A glutamate sits beside a hydrophobic patch of phenylalanine, leucine and isoleucine on the strands of this target, a WYL domain-containing protein. The binder is an antibody Fv, with each chain numbered sequentially. All structures and binding outcomes here are computed rather than measured.

Target: MLGLFKRSIESKQKIIIFYIDSDNKLTERYIRVIEIKENSILAYCFYRKQVRTFNMENILSAGKVRKKVVS

Starting Fv: VH: QVQLVQSGAEVKKPGASVKVSCKASGYDFDDYNIHWVRQAPGQGLEWMGRIHPRINYIKYAPRLQDRVTMTRDTSTSTVYMELSSLRSEDTAVYYCARSKLKPDPDDDDEMYWGQGTTVTVSS VL: DVVMTQSPLSLPVTLGQPASISCKSSQSLESSDGDLYLNWFQQRPGQSPRRLIYKASNRDSGVPDRFSGSGSGTDFTLKISRVEAEDVGVYYCMQDKFGTDTFGQGTRLEIK

The predicted pose of the binder on its target:
Amino acid sequence: MLGLFKRSIESKQKIIIFYIDSDNKLTERYIRVIEIKENSILAYCFYRKQVRTFNMENILSAGKVRKKVVS
Amino acid sequence: QVQLVQSGAEVKKPGASVKVSCKASGYDFDDYNIHWVRQAPGQGLEWMGRIHPRINYIKYAPRLQDRVTMTRDTSTSTVYMELSSLRSEDTAVYYCARSKLKPDPDDDDEMYWGQGTTVTVSS
Amino acid sequence: DVVMTQSPLSLPVTLGQPASISCKSSQSLESSDGDLYLNWFQQRPGQSPRRLIYKASNRDSGVPDRFSGSGSGTDFTLKISRVEAEDVGVYYCMQDKFGTDTFGQGTRLEIK
Repeated sequence: MLGLFKRSIESKQKIIIFYIDSDNKLTERYIRVIEIKENSILAYCFYRKQVRTFNMENILSAGKVRKKVVS
Repeated sequence: QVQLVQSGAEVKKPGASVKVSCKASGYDFDDYNIHWVRQAPGQGLEWMGRIHPRINYIKYAPRLQDRVTMTRDTSTSTVYMELSSLRSEDTAVYYCARSKLKPDPDDDDEMYWGQGTTVTVSS
Repeated sequence: DVVMTQSPLSLPVTLGQPASISCKSSQSLESSDGDLYLNWFQQRPGQSPRRLIYKASNRDSGVPDRFSGSGSGTDFTLKISRVEAEDVGVYYCMQDKFGTDTFGQGTRLEIK
């Protein structure tokens, strides 16, 4: 996970995270990582159009953004 | 085209288990949740649970969590719902449905449903 | 558990007239980010359910604009501006805020 966050910072690459919110709901977030902190990341959240802090313990998985199948 | 094709009707005795399959096609299986929803004869819809196949993240309805198990096989794009310790009250049509939590507010989240699987529990 | 209560449970309507269905939740469906986690479903006789509305007011693809959703907090409404014969069926609200989902008991819409 940290390697992907570092590449997101360096290349300004949009990534997806699977994040557990305060209501204990799984969410999918498109983000661009700004800074890696000890227990969190600071990132621009594309859905909310703002910078947010995401707690590391609530990030279940991260990956590259996949394109939709158009058919 | 997006399709969810479910396994055929089942007749079971009380105390048995049933395993219903839901085979997905026409889209990237890993990117969408699969829900299970059932409907007893003449009754409303009851949400049973949801699985995210990419990360194998599963939530069950609290009332059913002791008896329901959801699994997936990514190689065949198939989700399974197994209900154990069957009772006559479990007689219902069982539906699978796909959905997506939108990472982008501009994305469309089209919801598709399987055809339903009738499970009858009788002595 | 979140309880979803619909009214009326039976709704006879004259063709071409408006219809309105209420859904109340036992807990607020508003997220801290302002989203409303309330959905509306239609089930025509003998068919699988179909989602009409998500996030309280957004129509799903292919849903006619005579269907609209509104509300906030715990109180939500589905409206049909002009009922057509194809609208016969049962309508369900559903919350998806809390990691587990809950349907209302349903509203049967019939043509008088």

Initially, VH CDR2 covers the target's Phe18, Ile20, Leu26 and Leu60, while VH CDR3 lies against Glu28, Tyr30 and Tyr47. Aspartates from the Fv pair with the target's Lys25, Arg48, Arg52 and Arg66. Each trial modifies the incumbent, the best design so far.

Trial 1 mutates VH isoleucine 55 to tyrosine, VH aspartate 104 to isoleucine and VL aspartate 33 to tyrosine, making a poorer predicted binder than the incumbent. The original residues contact target Phe18 and Leu26, Tyr30, and Arg48 and Arg52, respectively. The variant has no reliable pose, so its contacts cannot explain the loss.

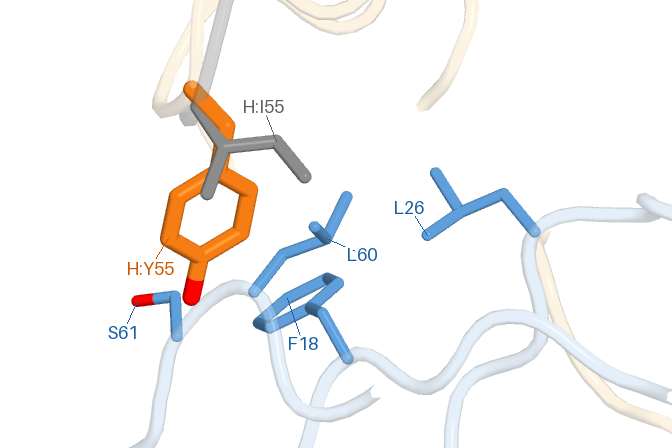
VH isoleucine 55 (gray) to tyrosine (orange), overlaid on the incumbent's pose, with target Phe18, Leu26 and Leu60 in blue. Here and below, any dashes link polar atoms that lie close in one sampled model; some don't hold up in repeat predictions, and the text doesn't count them.

Trial 2 changes VH proline 105 to phenylalanine and VL aspartate 33 to tyrosine, and the modelled complex is likely far looser. The proline rests on target Tyr47, and the aspartate forms salt bridges that tyrosine cannot. Either change could matter, but the new arrangement is uncertain.

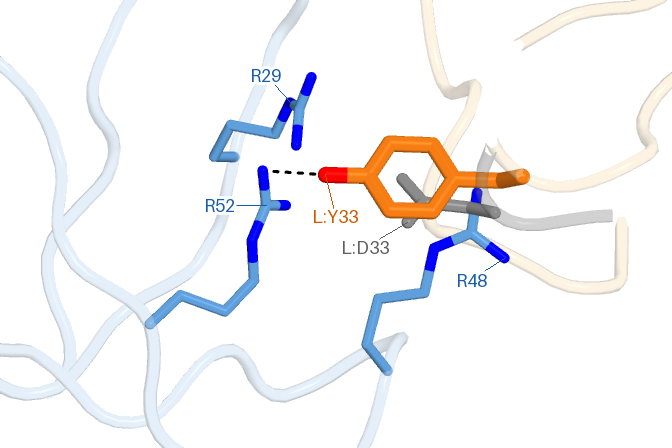
VL aspartate 33 to tyrosine, with target Arg29, Arg48 and Arg52.

With VH tyrosine 57 to asparagine, VH proline 105 to glycine and VL phenylalanine 98 to tyrosine in trial 3, predicted binding worsens sharply. VH Tyr57 covers target Ile20, Leu26 and Leu60, a greasy surface that probably suits a small amide poorly. No dependable pose is available to check this.

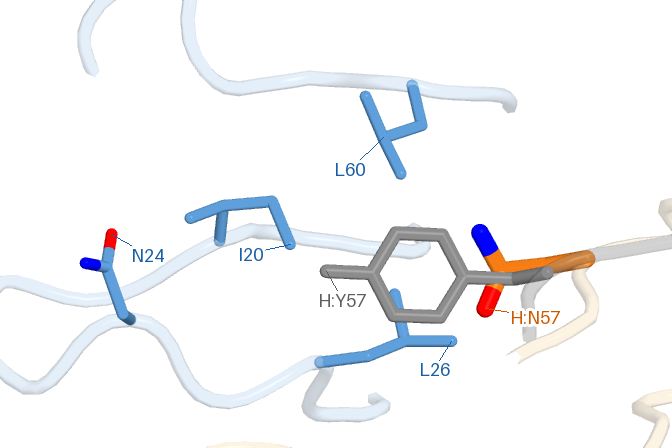
VH tyrosine 57 to asparagine, with target Ile20, Leu26 and Leu60.

For trial 4, VH tyrosine 57 to serine plus VL phenylalanine 98 to tyrosine, the interface is predicted to bind far worse. The variant cannot be placed confidently. Since VL Phe98 only grazes target Asp23, losing the VH ring is the likelier cause, though trials 3 and 4 also share the VL mutation.

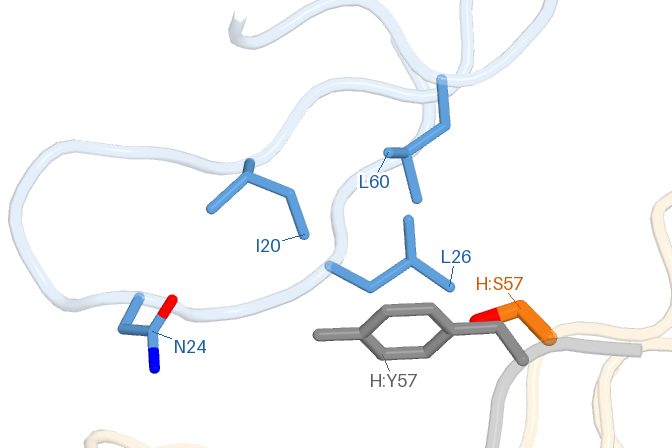
VH tyrosine 57 to serine, with target Ile20, Leu26 and Leu60.

In simulations of trial 5, VH aspartate 104 to phenylalanine with VL lysine 97 to aspartate is predicted to bind far less favorably. The original residues touch target Tyr30 and Asp23, respectively. An acid facing Asp23 could be repelled, although the new geometry is unresolved.

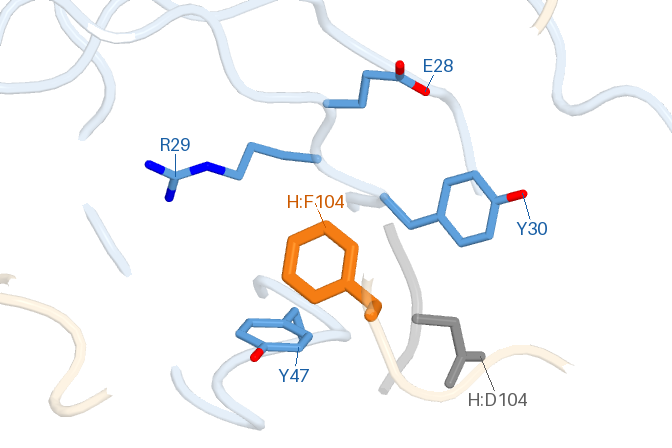
VH aspartate 104 to phenylalanine, overlaid on the incumbent's pose, with target Glu28, Tyr30 and Tyr47.

Trial 6, VH isoleucine 55 to proline and VL aspartate 35 to glutamate, makes a much poorer predicted binder. Proline may distort the loop over target Phe18 and Leu26, and the longer acid may fit the Arg48 salt bridge badly. Without a trustworthy pose, both remain guesses.

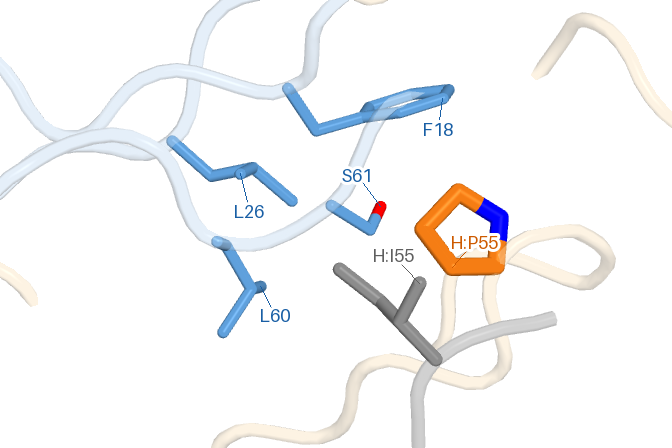
VH isoleucine 55 to proline, with target Phe18, Leu26 and Leu60.

Trial 7 combines VH isoleucine 55 to leucine, VH leucine 101 to aspartate and VL aspartate 33 to tyrosine, and the computed complex is likely much looser. No convincing pose emerges. Plausible costs are altered packing on target Phe18 and Leu26, a new acid near Glu28, and lost salt bridges to Arg48 and Arg52.

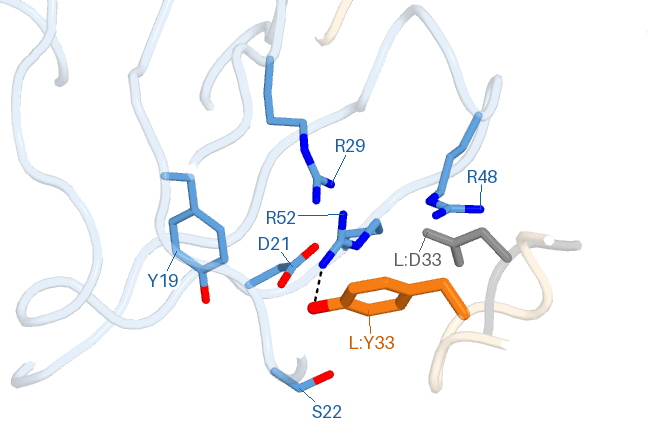
VL aspartate 33 to tyrosine, with target Tyr19, Arg29, Arg48 and Arg52.

With VH histidine 52 to phenylalanine, VH proline 103 to glycine and VL threonine 100 to isoleucine in trial 8, predicted binding improves. VH Phe52 gives up histidine's hydrogen bond to target Glu28 but reaches Leu26 as well as Phe18. VH Gly103 sheds proline's packing on Glu28 and Tyr30, while nearby VH Leu101 settles onto Phe18 and Glu28. VL position 100 has no lasting target contact either way. Better hydrophobic coverage and a freer loop could both contribute, but no mutation is tested alone. All three carry forward into the new incumbent.

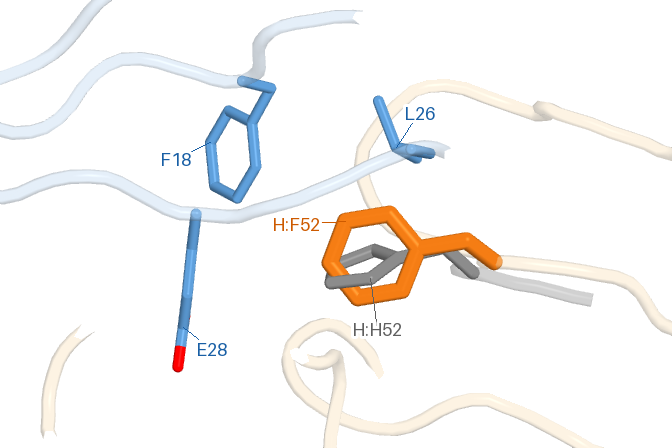
VH histidine 52 to phenylalanine, with target Phe18, Leu26 and Glu28.

For trial 9, VH arginine 54 to tyrosine plus VH lysine 102 to valine, the interface is predicted to bind worse. Locally both look reasonable: tyrosine removes a positive charge beside target Arg66, and valine adds contact with Thr27 while keeping a backbone hydrogen bond to Glu28. However, VH Asp104 loses its own backbone bond to Glu28 and its packing on Arg29 and Tyr47, which may outweigh those gains.

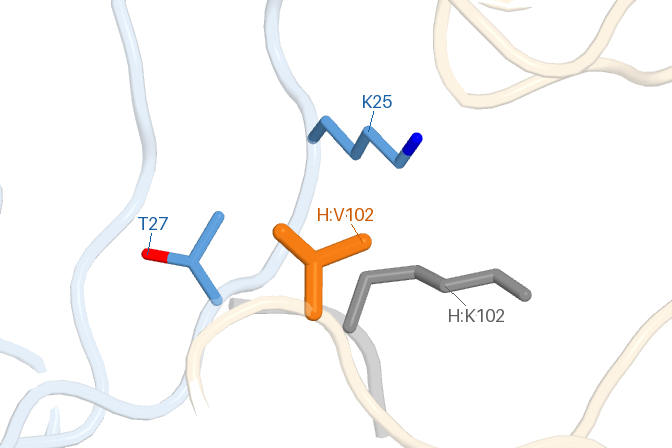
VH lysine 102 to valine, with target Lys25 and Thr27.

In simulations of trial 10, VH glycine 26 to glutamate with VH isoleucine 55 to valine is predicted to bind less favorably. Isoleucine sits against target Leu26 and Leu60, which the shorter valine scarcely reaches. VH position 26 makes no steady contact, but nearby VH Asp28 loses its salt bridge to target Arg66. Either loss could be responsible.

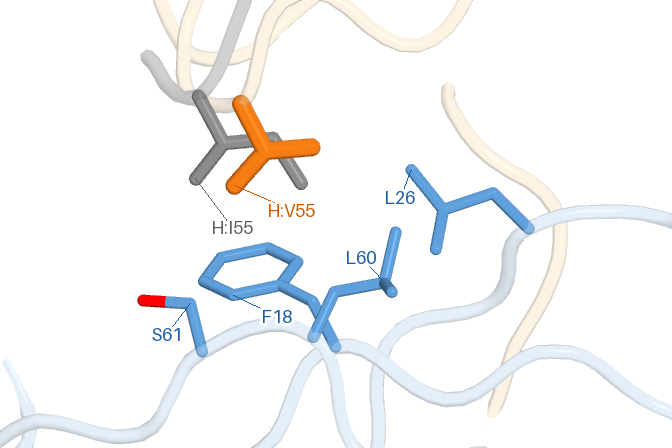
VH isoleucine 55 to valine, with target Phe18, Leu26 and Leu60.

Trial 11, VH arginine 54 to tyrosine and VL lysine 97 to tyrosine, makes a far poorer predicted binder. The VH tyrosine lies against target Phe18 and Arg66, and the VL tyrosine adds a hydrogen bond to Asp23. Elsewhere, new salt bridges form, while VH Asp28 loses its bridge to Arg66 and VH CDR3 loses packing on Thr27 and Tyr30. These mixed changes do not explain so large a drop.

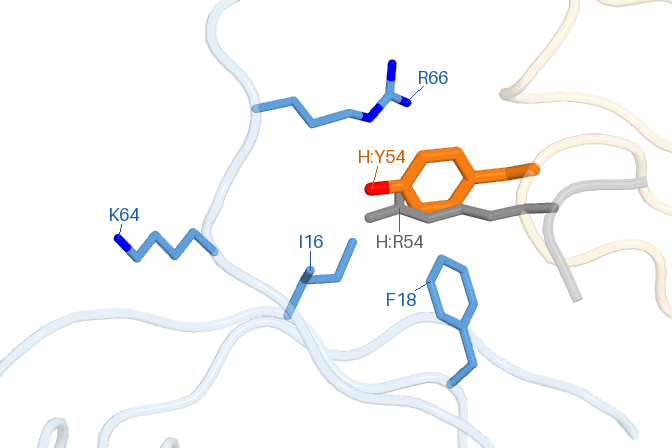
VH arginine 54 to tyrosine, with target Phe18 and Arg66.

Trial 12 changes VH leucine 101 to lysine and VH aspartate 104 to arginine, and the modelled complex is likely far looser. Lysine gains a salt bridge to target Glu28 but abandons leucine's contacts with Phe18, Leu26 and Thr27. Arginine loses the backbone bond to Glu28 and only brushes the target. Charge pairing apparently cannot repay the lost packing and backbone bonding.

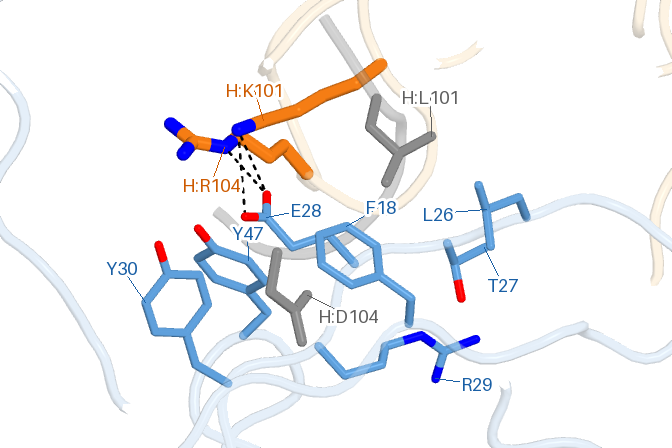
VH leucine 101 to lysine and aspartate 104 to arginine, with target Phe18, Leu26, Glu28 and Tyr47.

With VH leucine 101 to arginine and VL phenylalanine 98 to glutamate in trial 13, predicted binding worsens greatly. The pose is unreliable, but a charge again replaces the leucine on the hydrophobic patch, and the new acid may repel target Asp23.

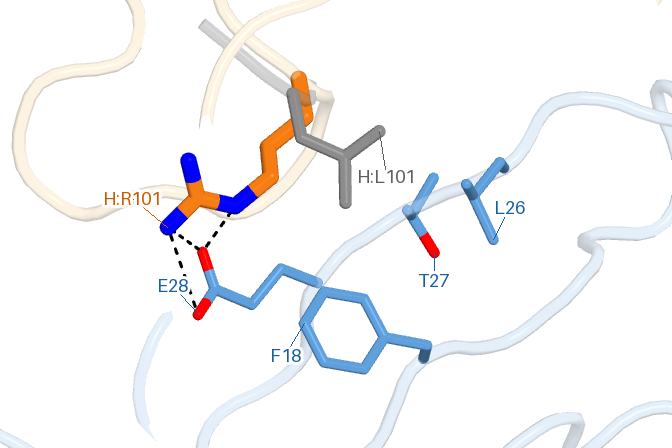
VH leucine 101 to arginine, with target Phe18, Leu26 and Glu28.

For trial 14, VH glycine 26 to arginine plus VH isoleucine 55 to proline, the interface is predicted to bind much worse. Of the original residues, only isoleucine steadily contacts the target, at Leu26 and Leu60. That makes proline the likelier culprit, though no credible pose confirms it.

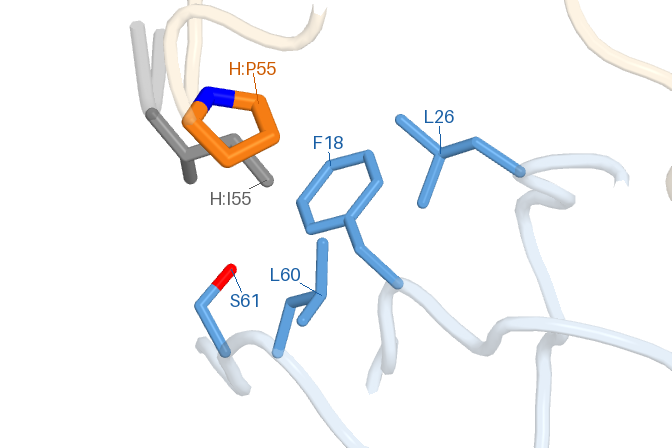
VH isoleucine 55 to proline, with target Leu26, Leu60 and Ser61.

In simulations of trial 15, VH lysine 102 to proline with VH aspartate 104 to serine is predicted to bind more favorably. Both positions keep their backbone hydrogen bonds to target Glu28. Proline adds packing on Lys25 and Thr27, while serine leans on Glu28 instead of Arg29 and Tyr47. VL Tyr37 and Lys55 also regain contact with target Lys25 and Tyr47, respectively. Proline may stiffen the loop in a useful shape, and serine may ease repulsion near Glu28. Both mutations join the incumbent.

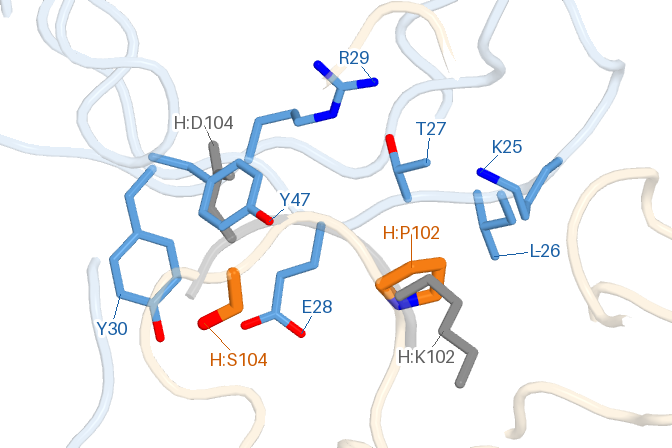
VH lysine 102 to proline and aspartate 104 to serine, with target Lys25, Thr27, Glu28 and Tyr47.

Trial 16, VH arginine 54 to tyrosine, VH lysine 100 to leucine and VL phenylalanine 98 to glycine, makes a much poorer predicted binder. Tyrosine again meets target Phe18 and Arg66, but leucine forfeits a salt bridge to Glu28 and glycine gives up packing on Asp23. VH Ser104 also loses its backbone bond and VH Pro105 leaves target Tyr47, suggesting a less well seated loop.

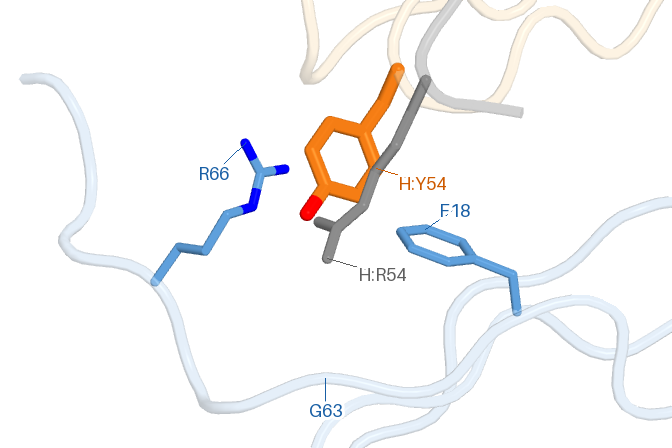
VH arginine 54 to tyrosine, with target Phe18, Gly63 and Arg66.

Trial 17 changes VH lysine 59 to serine and VH lysine 100 to histidine, and the computed complex is likely about as tight as the incumbent's. VH Lys59 only skims target Asn24, so serine has little to lose. Histidine replaces the Glu28 salt bridge with a hydrogen bond and packing, apparently a fair exchange. The incumbent stays.

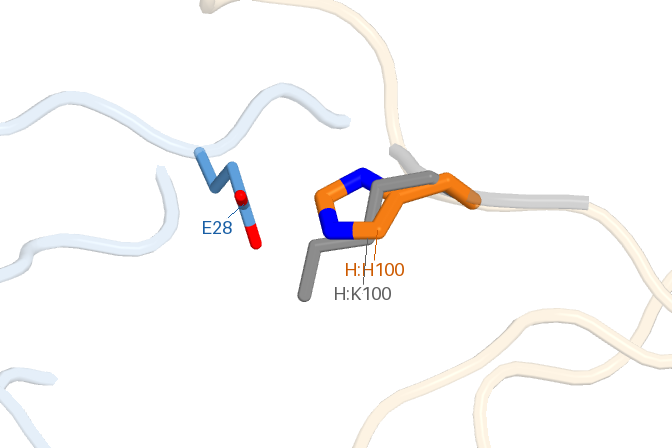
VH lysine 100 to histidine, with target Glu28.

The best design comes from trial 15 and carries VH Phe52, Pro102, Gly103 and Ser104, plus VL Ile100. It is predicted to bind far better than the start, with moderate confidence in its modelled interface.

Final Fv: VH: QVQLVQSGAEVKKPGASVKVSCKASGYDFDDYNIHWVRQAPGQGLEWMGRIFPRINYIKYAPRLQDRVTMTRDTSTSTVYMELSSLRSEDTAVYYCARSKLPGSPDDDDEMYWGQGTTVTVSS VL: DVVMTQSPLSLPVTLGQPASISCKSSQSLESSDGDLYLNWFQQRPGQSPRRLIYKASNRDSGVPDRFSGSGSGTDFTLKISRVEAEDVGVYYCMQDKFGIDTFGQGTRLEIK

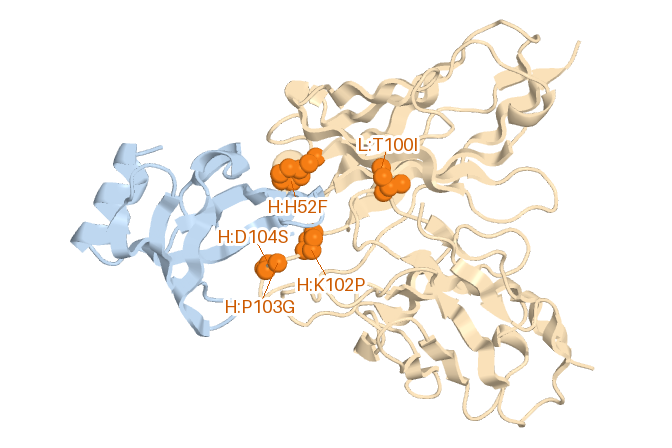
The final complex, with the target pale blue, the binder pale orange and side chains that differ from the start as orange spheres.

The predictions favor hydrophobic cover for target Phe18, Ile20, Leu26 and Leu60, from aromatic rings at VH 52 and 57, isoleucine at VH 55 and leucine at VH 101. At target Glu28, they favor backbone hydrogen bonds from a proline-glycine-serine stretch at VH 102 to 104, plus a polar partner such as lysine or histidine at VH 100. Around the rim, the best model keeps VH Asp28 and Asp31 against target Arg66, VL Asp33 against Arg48, and VH Pro105 against Tyr47.

The mutations come in groups, so individual blame is tentative. Still, the predictions argue against charges at VH 101, small polar residues at VH 57, proline at VH 55, bulky residues at VH 104, and tyrosine at VH 54 or VL 33.